Mutations in a minibinder against a bacterial lyase family enzyme

The target was a bacterial catechol 2,3-dioxygenase-like lactoylglutathione lyase family enzyme.

Target sequence: MHVKLDHCVLHVSDWERSNVFYRDVLFAEVVPHKGHWAYRFERGQLNLHGPGATPRPVAHIPVAPGGSDLCFEWDGPISTAISHLGRHDVEIELGPLPRFGSRGNGTSIYFRDPDGSLLEFISYAENA

Starting binder sequence: GLSRAEQIAAIRAEMDRVREEKGKPRQERRARAAREGRERLNAEDEEYLQDLAEIQRELIRAKRKFKAEGMRESDPEYQAIEALAERLA

Co-folded model of the target and the binder:
């Protein structure tokens, strides 16, 4: 018996703006969830807090817009992630630089979601 | 100062130079490594990736500046920036 990370919570301040961003930049499947939305990925999902939601229970310090720090594995060379963010008008805040992730040593770039949450793509293709 | 067209041309020239001097040798190394079932990152590859990220930031900052100054999506300069963003590898 073992567990898998199933989902985390992300707080968004504007449903449409965030849905477009995560769909187009993160390749999320935007799915109906508890009267609003969730972002589904190949493995796991982000369950959302946002305008009009009254979630229970919540963390002792509830997740705020801009309060998340999330890393996604980029399937390919990090240079293609750089190009992808450029096409979507998303400025790289930091990187590329070496980082240790779930598969070992990789190369990461950092950027922000529309609310200021820290996002990261990590690629292992350069070091595999 | 430089006009918008001159600024875009400068970014294009920088991208072309970086791709020719660093990108082509890296692409050839990666193609060979892929045929052999492995890929490697070296110091030159790290420098190339840093250059790409800086070009990405320059393109985005230029587009935002020109839009704030009144550039529209129908302008040739906007389309040129979009084309350069598509070329980033």
């Amino acid at each position: 018996m073992h567990v898998k990370l199933d989902h985390c919570v992300l707080h968004v301040s504007d449903w449409e703006r965030s849905n477009v961003f995560y769909r187009d930049v993160l390749f999320a499947e935007v799915v109906p969830h508890k009267g609003h939305w969730a972002y589904r990925f190949e493995r796991g999902q982000l369950n959302l807090h946002g305008p009009g939601a009254t979630p229970r229970p919540v963390a002792h310090i509830p997740v705020a817009p801009g309060g998340s720090d999330l890393c996604f594995e980029w399937d390919g060379p990090i240079s293609t992630a750089i190009s992808h963010l450029g096409r979507h008008d998303v400025e790289i805040e930091l990187g590329p630089l070496p980082r240790f992730g779930s598969r070992g040593n990789g190369t990461s770039i950092y950027f922000r979601d529309p609310d200021g949450s820290l996002l990261e793509f990590i690629s292992y293709a350069e070091n595999a | 100062g430089l006009s918008r067209a001159e600024q875009i041309a400068a970014i294009r020239a920088e991208m072309d130079r970086v791709r020719e001097e660093k990108g082509k040798p890296r692409q050839e190394r990666r193609a060979r490594a892929a045929r052999e079932g492995r890929e490697r990152l070296n110091a030159e590859d790290e420098e190339y990736l840093q250059d790409l990220a800086e070009i990405q930031r320059e393109l985005i900052r230029a587009k935002r500046k020109f839009k704030a100054e009144g550039m529209r999506e129908s302008d040739p300069e906007y389309q040129a920036i979009e084309a350069l963003a598509e070329r980033l590898a």

All structures here were computed, so every effect on binding is a prediction rather than a measurement.

The first mutant combined L52F and Q56A, and its modelled interaction was much weaker than that of the start, which remained the working design. In the binder's second helix, Leu52 had rested against target Ser79 and Ile82. Binder Gln56 had touched target Ile82, Gly86 and Ile92 and hydrogen-bonded to the backbone of Val90 and Ile92. The mutant could not be placed reliably on the target. Alanine cannot make those bonds and phenylalanine may have been too bulky, so either could be responsible.

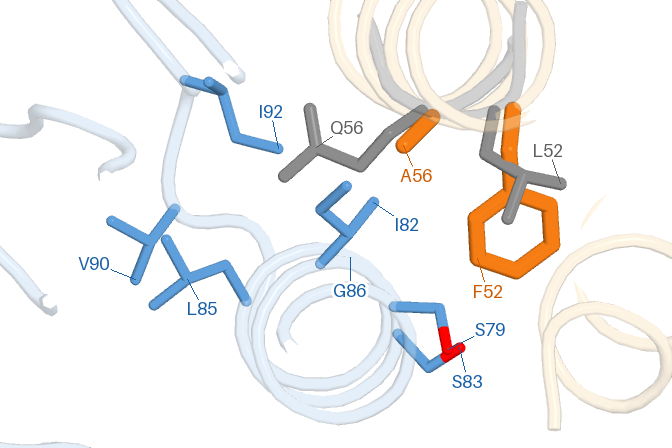
Q56A and L52F near target Ser79, Ile82, Val90 and Ile92, with old side chains gray, new ones orange and target residues blue. Each close-up shows one of several predicted models, with close polar atoms joined by dashes; the discussion ignores those that don't recur across predictions.

E39M with A89Y left the modelled interaction essentially unchanged, and neither loop mutation was kept. Binder position 39 only grazed the target before and after. Binder Tyr89 gained contact with target Ser83, Gly86 and Arg87, but binder Glu86 and Leu88 lost their packing in that patch, so gains and losses may have cancelled.

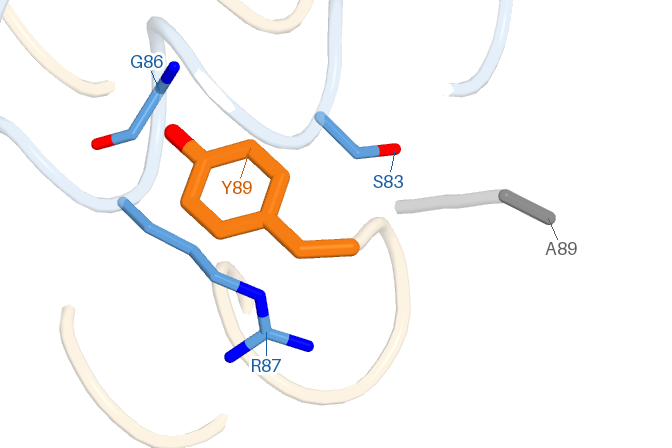
A89Y by target Ser83, Gly86 and Arg87, with the old binder laid onto the new pose.

With L49Q and R61Y, both in the second helix, the modelled interaction became much weaker. Binder Leu49 had lain against target Ile78, Ser79 and Pro96, while binder Arg61 had formed a salt bridge with target Glu91. No dependable pose emerged, but a polar group on a largely nonpolar patch and a lost charge pair were both plausible costs.

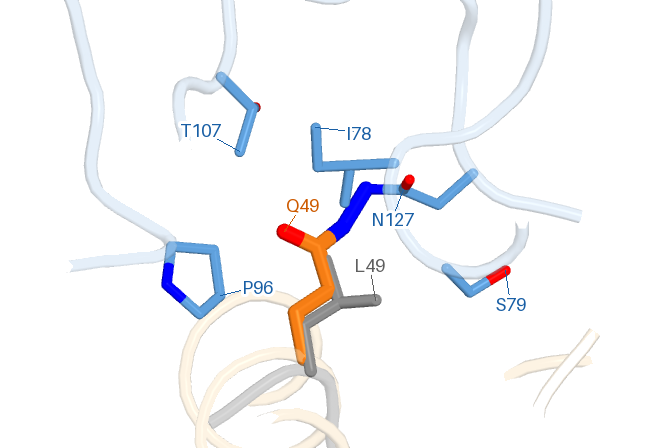
L49Q beside target Ile78, Ser79 and Pro96.

Pairing R61N with A85D also weakened the modelled interaction greatly. The binder again gave up the charge that paired with target Glu91, and it gained an acid in its third helix, where Ala85 had skimmed target Ser83, Gly86 and Arg87. The pose was uncertain, and although the loss of binder Arg61 was a plausible cause, that residue had not been changed alone.

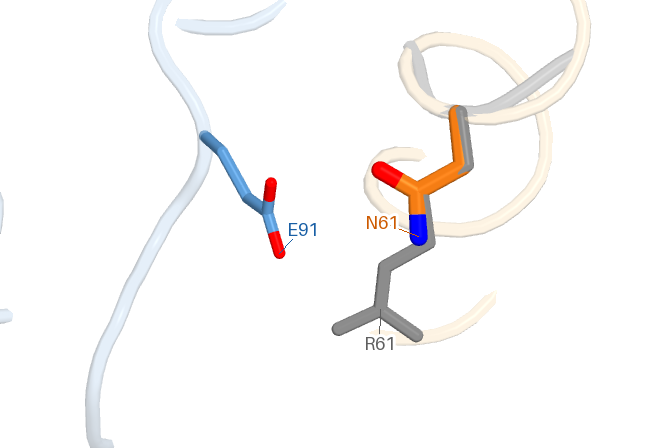
R61N near target Glu91, with the mutant laid onto the earlier design's pose.

A10R and Q56F together gave a much weaker modelled interaction. Ala10, in the binder's first helix, had no lasting target contact, which made Q56F the likelier cause. A phenyl ring cannot reproduce glutamine's hydrogen bonds to the target backbone, though there was no trustworthy pose to confirm this explanation.

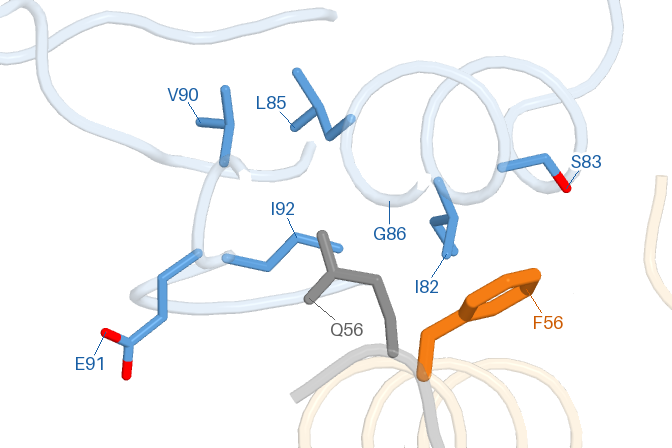
Q56F among target Ile82, Gly86, Val90 and Ile92.

With A53V and Q56R, the modelled interaction got weaker. Ala53, in the binder's second helix, had only brushed target Ile82, Ile92, Gly95 and Pro96. At binder position 56, arginine could still donate hydrogen bonds, but its length and charge may have suited the site poorly. The mutant's placement was unresolved, and this pair alone could not separate the two effects.

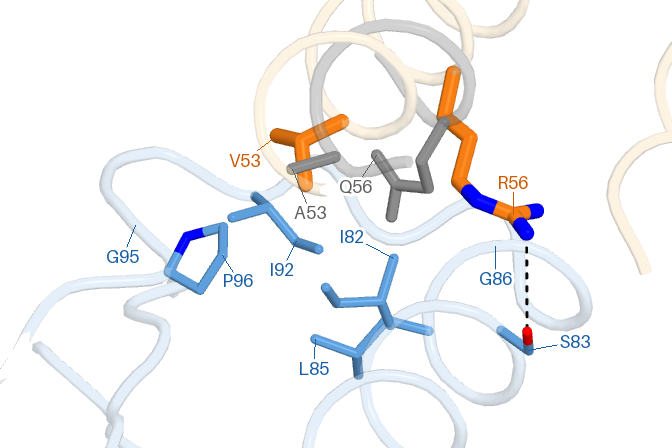
Q56R and A53V with target Ile82, Gly86, Ile92 and Pro96.

E39S with A53V made the modelled interaction stronger, and this mutant became the working design. Binder Val53 now packed against target Ile82, Ile92 and Pro96, and binder Arg57 gained a hydrogen bond to the backbone of target Glu93. Binder Ser39 hardly reached the target, so the gain probably came from valine filling nonpolar space that alanine had left open. That also pointed to Q56R as the liability in the previous mutant.

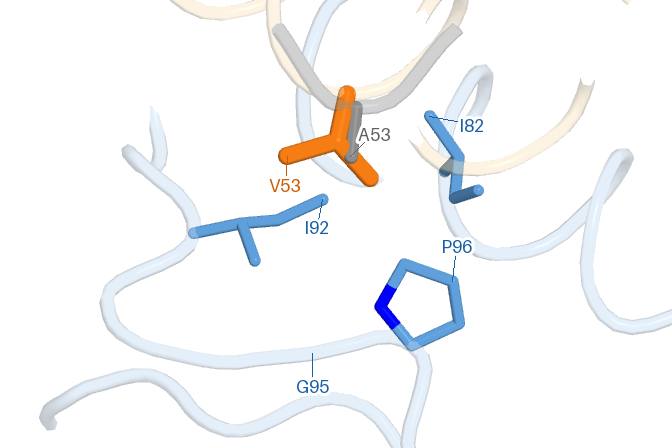
A53V facing target Ile82, Ile92, Gly95 and Pro96.

Adding R57E and I60H to the new working design left the modelled interaction far weaker. In the second helix, binder Arg57 had leaned on target Glu91 and bonded to the backbone of Ile92 and Glu93, while binder Ile60 had covered target Asp89, Val90 and Glu91. No reliable pose was found. Glutamate would be expected to repel this acidic stretch, and histidine may have fitted less snugly than isoleucine.

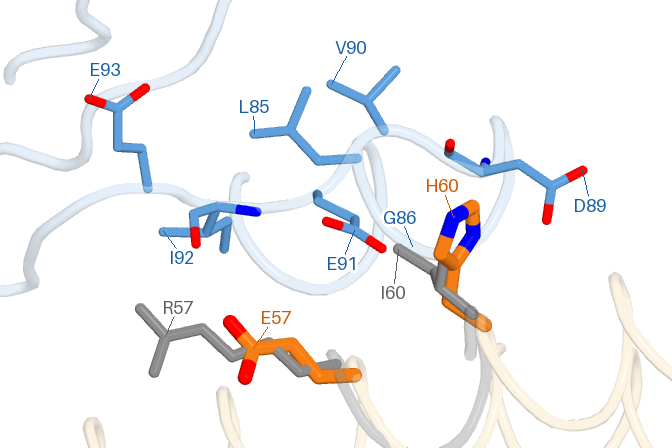
I60H and R57E along target Asp89, Val90, Glu91, Ile92 and Glu93.

A mutant carrying L49K and L88V had a weaker modelled interaction. Binder Lys49 exchanged leucine's contacts with target Ile78 and Ser79 for contact with Pro96 and a hydrogen bond to the Ala128 backbone. In the third helix, binder Val88 lost touch with target Ser83, and in the second, binder Leu52 lost its packing. New hydrogen bonds from binder Gln50 and Gln56 apparently did not compensate, perhaps because a charge at position 49 was costly beside nonpolar surface.

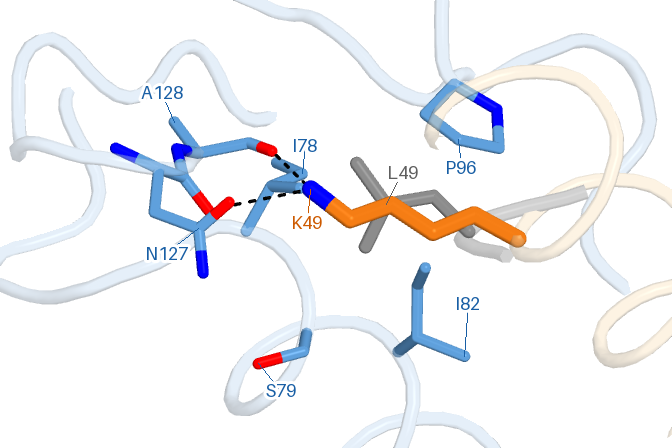
L49K with target Ile78, Ser79, Pro96 and Ala128.

S39N and V53M sharply weakened the modelled interaction. Binder Ser39 had scarcely met target Glu126, whereas binder Val53 had nestled among target Ile82, Ile92 and Pro96. The mutant had no well-defined pose, but a reasonable inference is that methionine was too long for a hollow that accommodated valine.

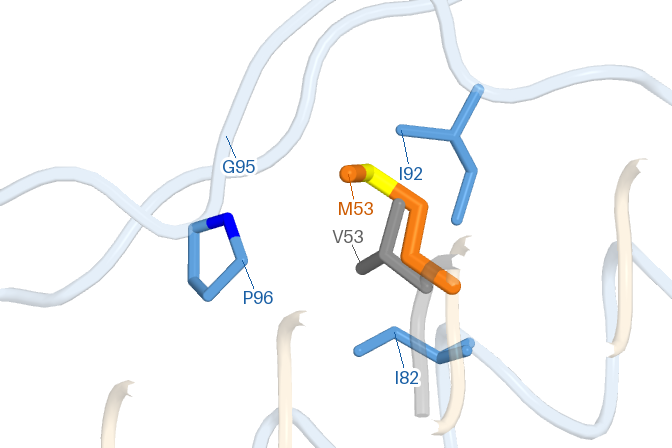
V53M next to target Ile82, Ile92, Gly95 and Pro96.

Under R64N and A89M, the modelled interaction got much weaker. Arg64, in the binder's second helix, had made a salt bridge with target Glu91 and a hydrogen bond to the backbone of target Asp89, and the shorter, neutral asparagine kept neither. Binder Met89 gained contact with target Ser83 and Arg87, but binder Arg57 lost its bond to target Glu93, and binder Glu82 came near the like-charged target Asp89. Poorer charge matching probably outweighed the added packing.

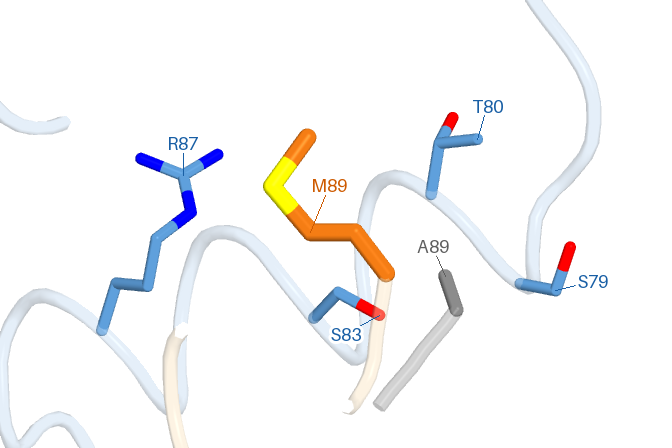
A89M near target Ser79, Thr80, Ser83 and Arg87.

R26Y with I55V made no appreciable difference to the modelled interaction, and the working design stayed as it was. Neither Arg26 in the binder's first helix nor Ile55 in its second had held a steady target contact in that design. Binder Val55 remained clear and Tyr26 only grazed target Glu126, consistent with both positions being peripheral.

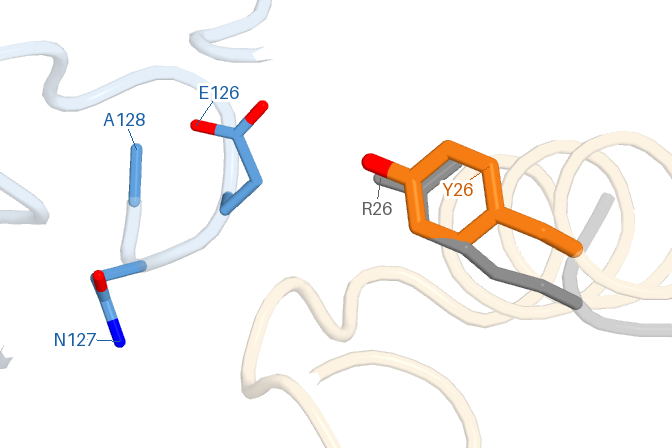
R26Y beside target Glu126, Asn127 and Ala128.

With E46T and L88F, the modelled interaction also held steady, and the mutations were not carried forward. Thr46, in the binder's second helix, just reached target Pro96, while binder Phe88 lost leucine's contact with target Ser83. Elsewhere the binder gained contacts with target Pro96, Asn127 and Ala128 and shed some with Ile78, Ser79 and Ile82, apparently an even trade.

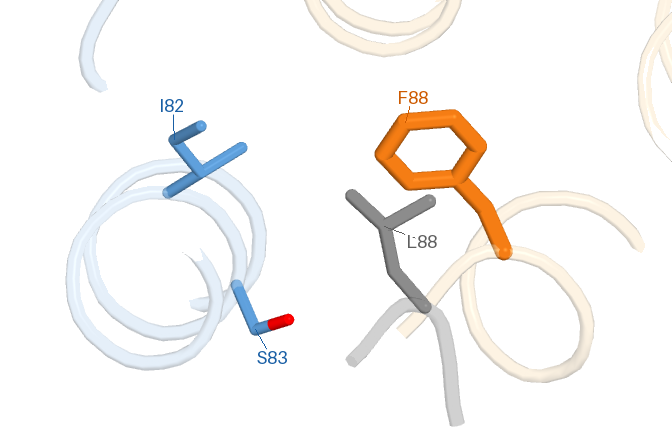
L88F by target Ile82 and Ser83.

Q56N with L88I made the modelled interaction much weaker. Binder Asn56 touched and hydrogen-bonded to target Ile82 but lost glutamine's contacts with Gly86, Val90 and Ile92, while binder Ile88 lay against target Ile82 and Ser83. The shorter amide may have lacked the necessary reach.

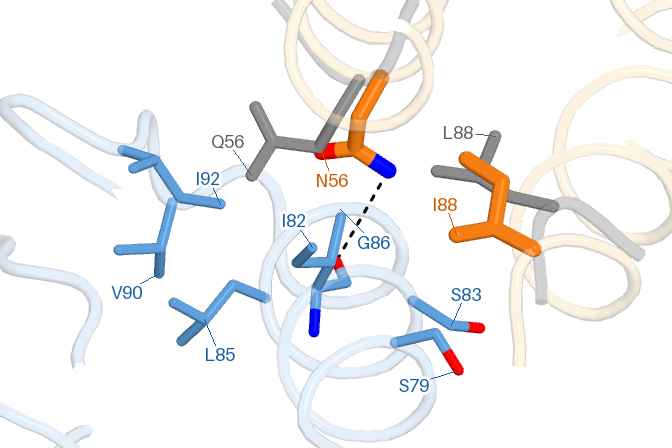
Q56N and L88I among target Ile82, Ser83, Gly86, Val90 and Ile92.

Combining R26Y with E46L gave a much stronger modelled interaction, and both entered the working design. Binder Glu46 had made no stable contact, but Leu46 packed against target Pro96 and Pro98, whose rings offer nonpolar surface to an aliphatic side chain. Binder Ser39, Gln50 and Gln56 gained hydrogen bonds to the target backbone, although binder Leu49 and Leu52 lost some packing. Binder Tyr26 had no lasting contact and had already appeared in a neutral mutant, so E46L was the probable source of the gain.

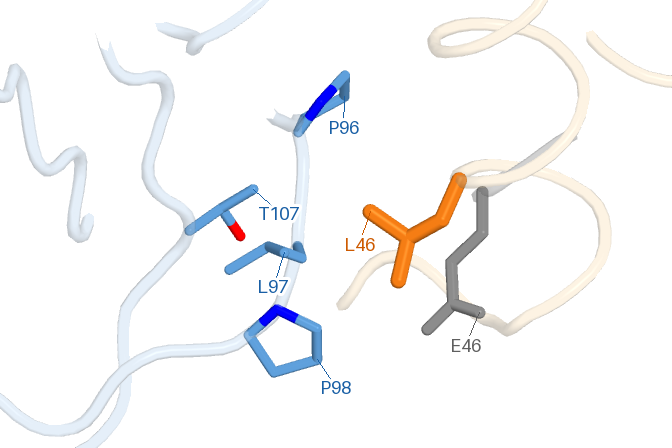
E46L with target Pro96, Leu97, Pro98 and Thr107.

A85M and L88S, both in the binder's third helix, strengthened the modelled interaction and were kept. Unlike the alanine it replaced, binder Met85 reached target Gly86, where the lack of a side chain can leave room for a neighbor. Binder Gln56 gave up its own contact with that glycine, and binder Arg57 bonded to the backbone of target Glu93 while losing a salt bridge to Glu91. Binder position 88 had no persistent contact before or after, making methionine the likelier contributor.

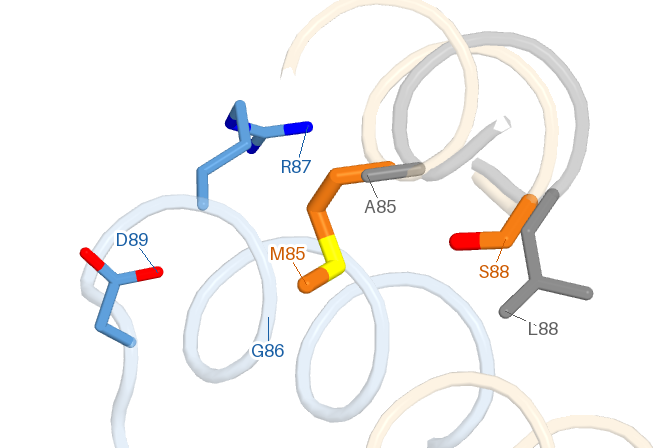
A85M and L88S near target Gly86, Arg87 and Asp89.

That mutant was the best overall, with a much stronger modelled interaction than the start. It carried R26Y, E39S, E46L, A53V, A85M and L88S.

Final binder sequence: GLSRAEQIAAIRAEMDRVREEKGKPYQERRARAAREGRSRLNAEDLEYLQDLVEIQRELIRAKRKFKAEGMRESDPEYQAIEALMERSA

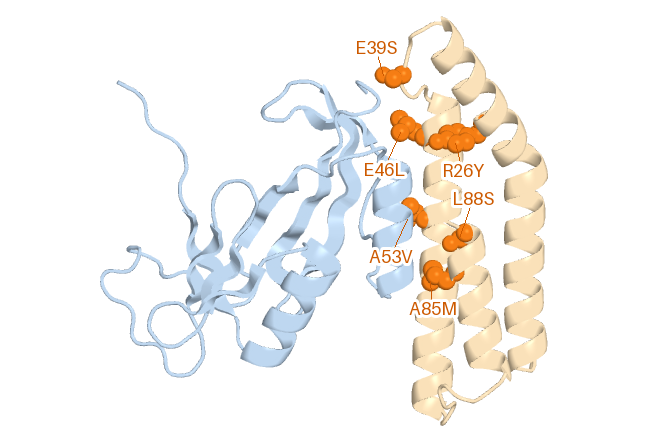
The final complex, with the target pale blue, the binder pale orange and side chains that differ from the start as orange spheres.

The predictions favored a binder whose second helix carried the interface, with leucine at 46 against target Pro96 and Pro98, leucine retained at 49, a compact valine at 53 against target Ile82 and Ile92, and glutamine at 56 bonding to the target backbone. They also favored keeping binder Arg57, Arg61 and Arg64, along with Ile60, facing the acidic loop around target Asp89 and Glu91, with methionine at 85 as a likely addition. With the caution that mutations came in pairs, they argued against polar residues at 49, a long side chain at 53, replacing binder Gln56, and removing or reversing the positive charges facing that loop.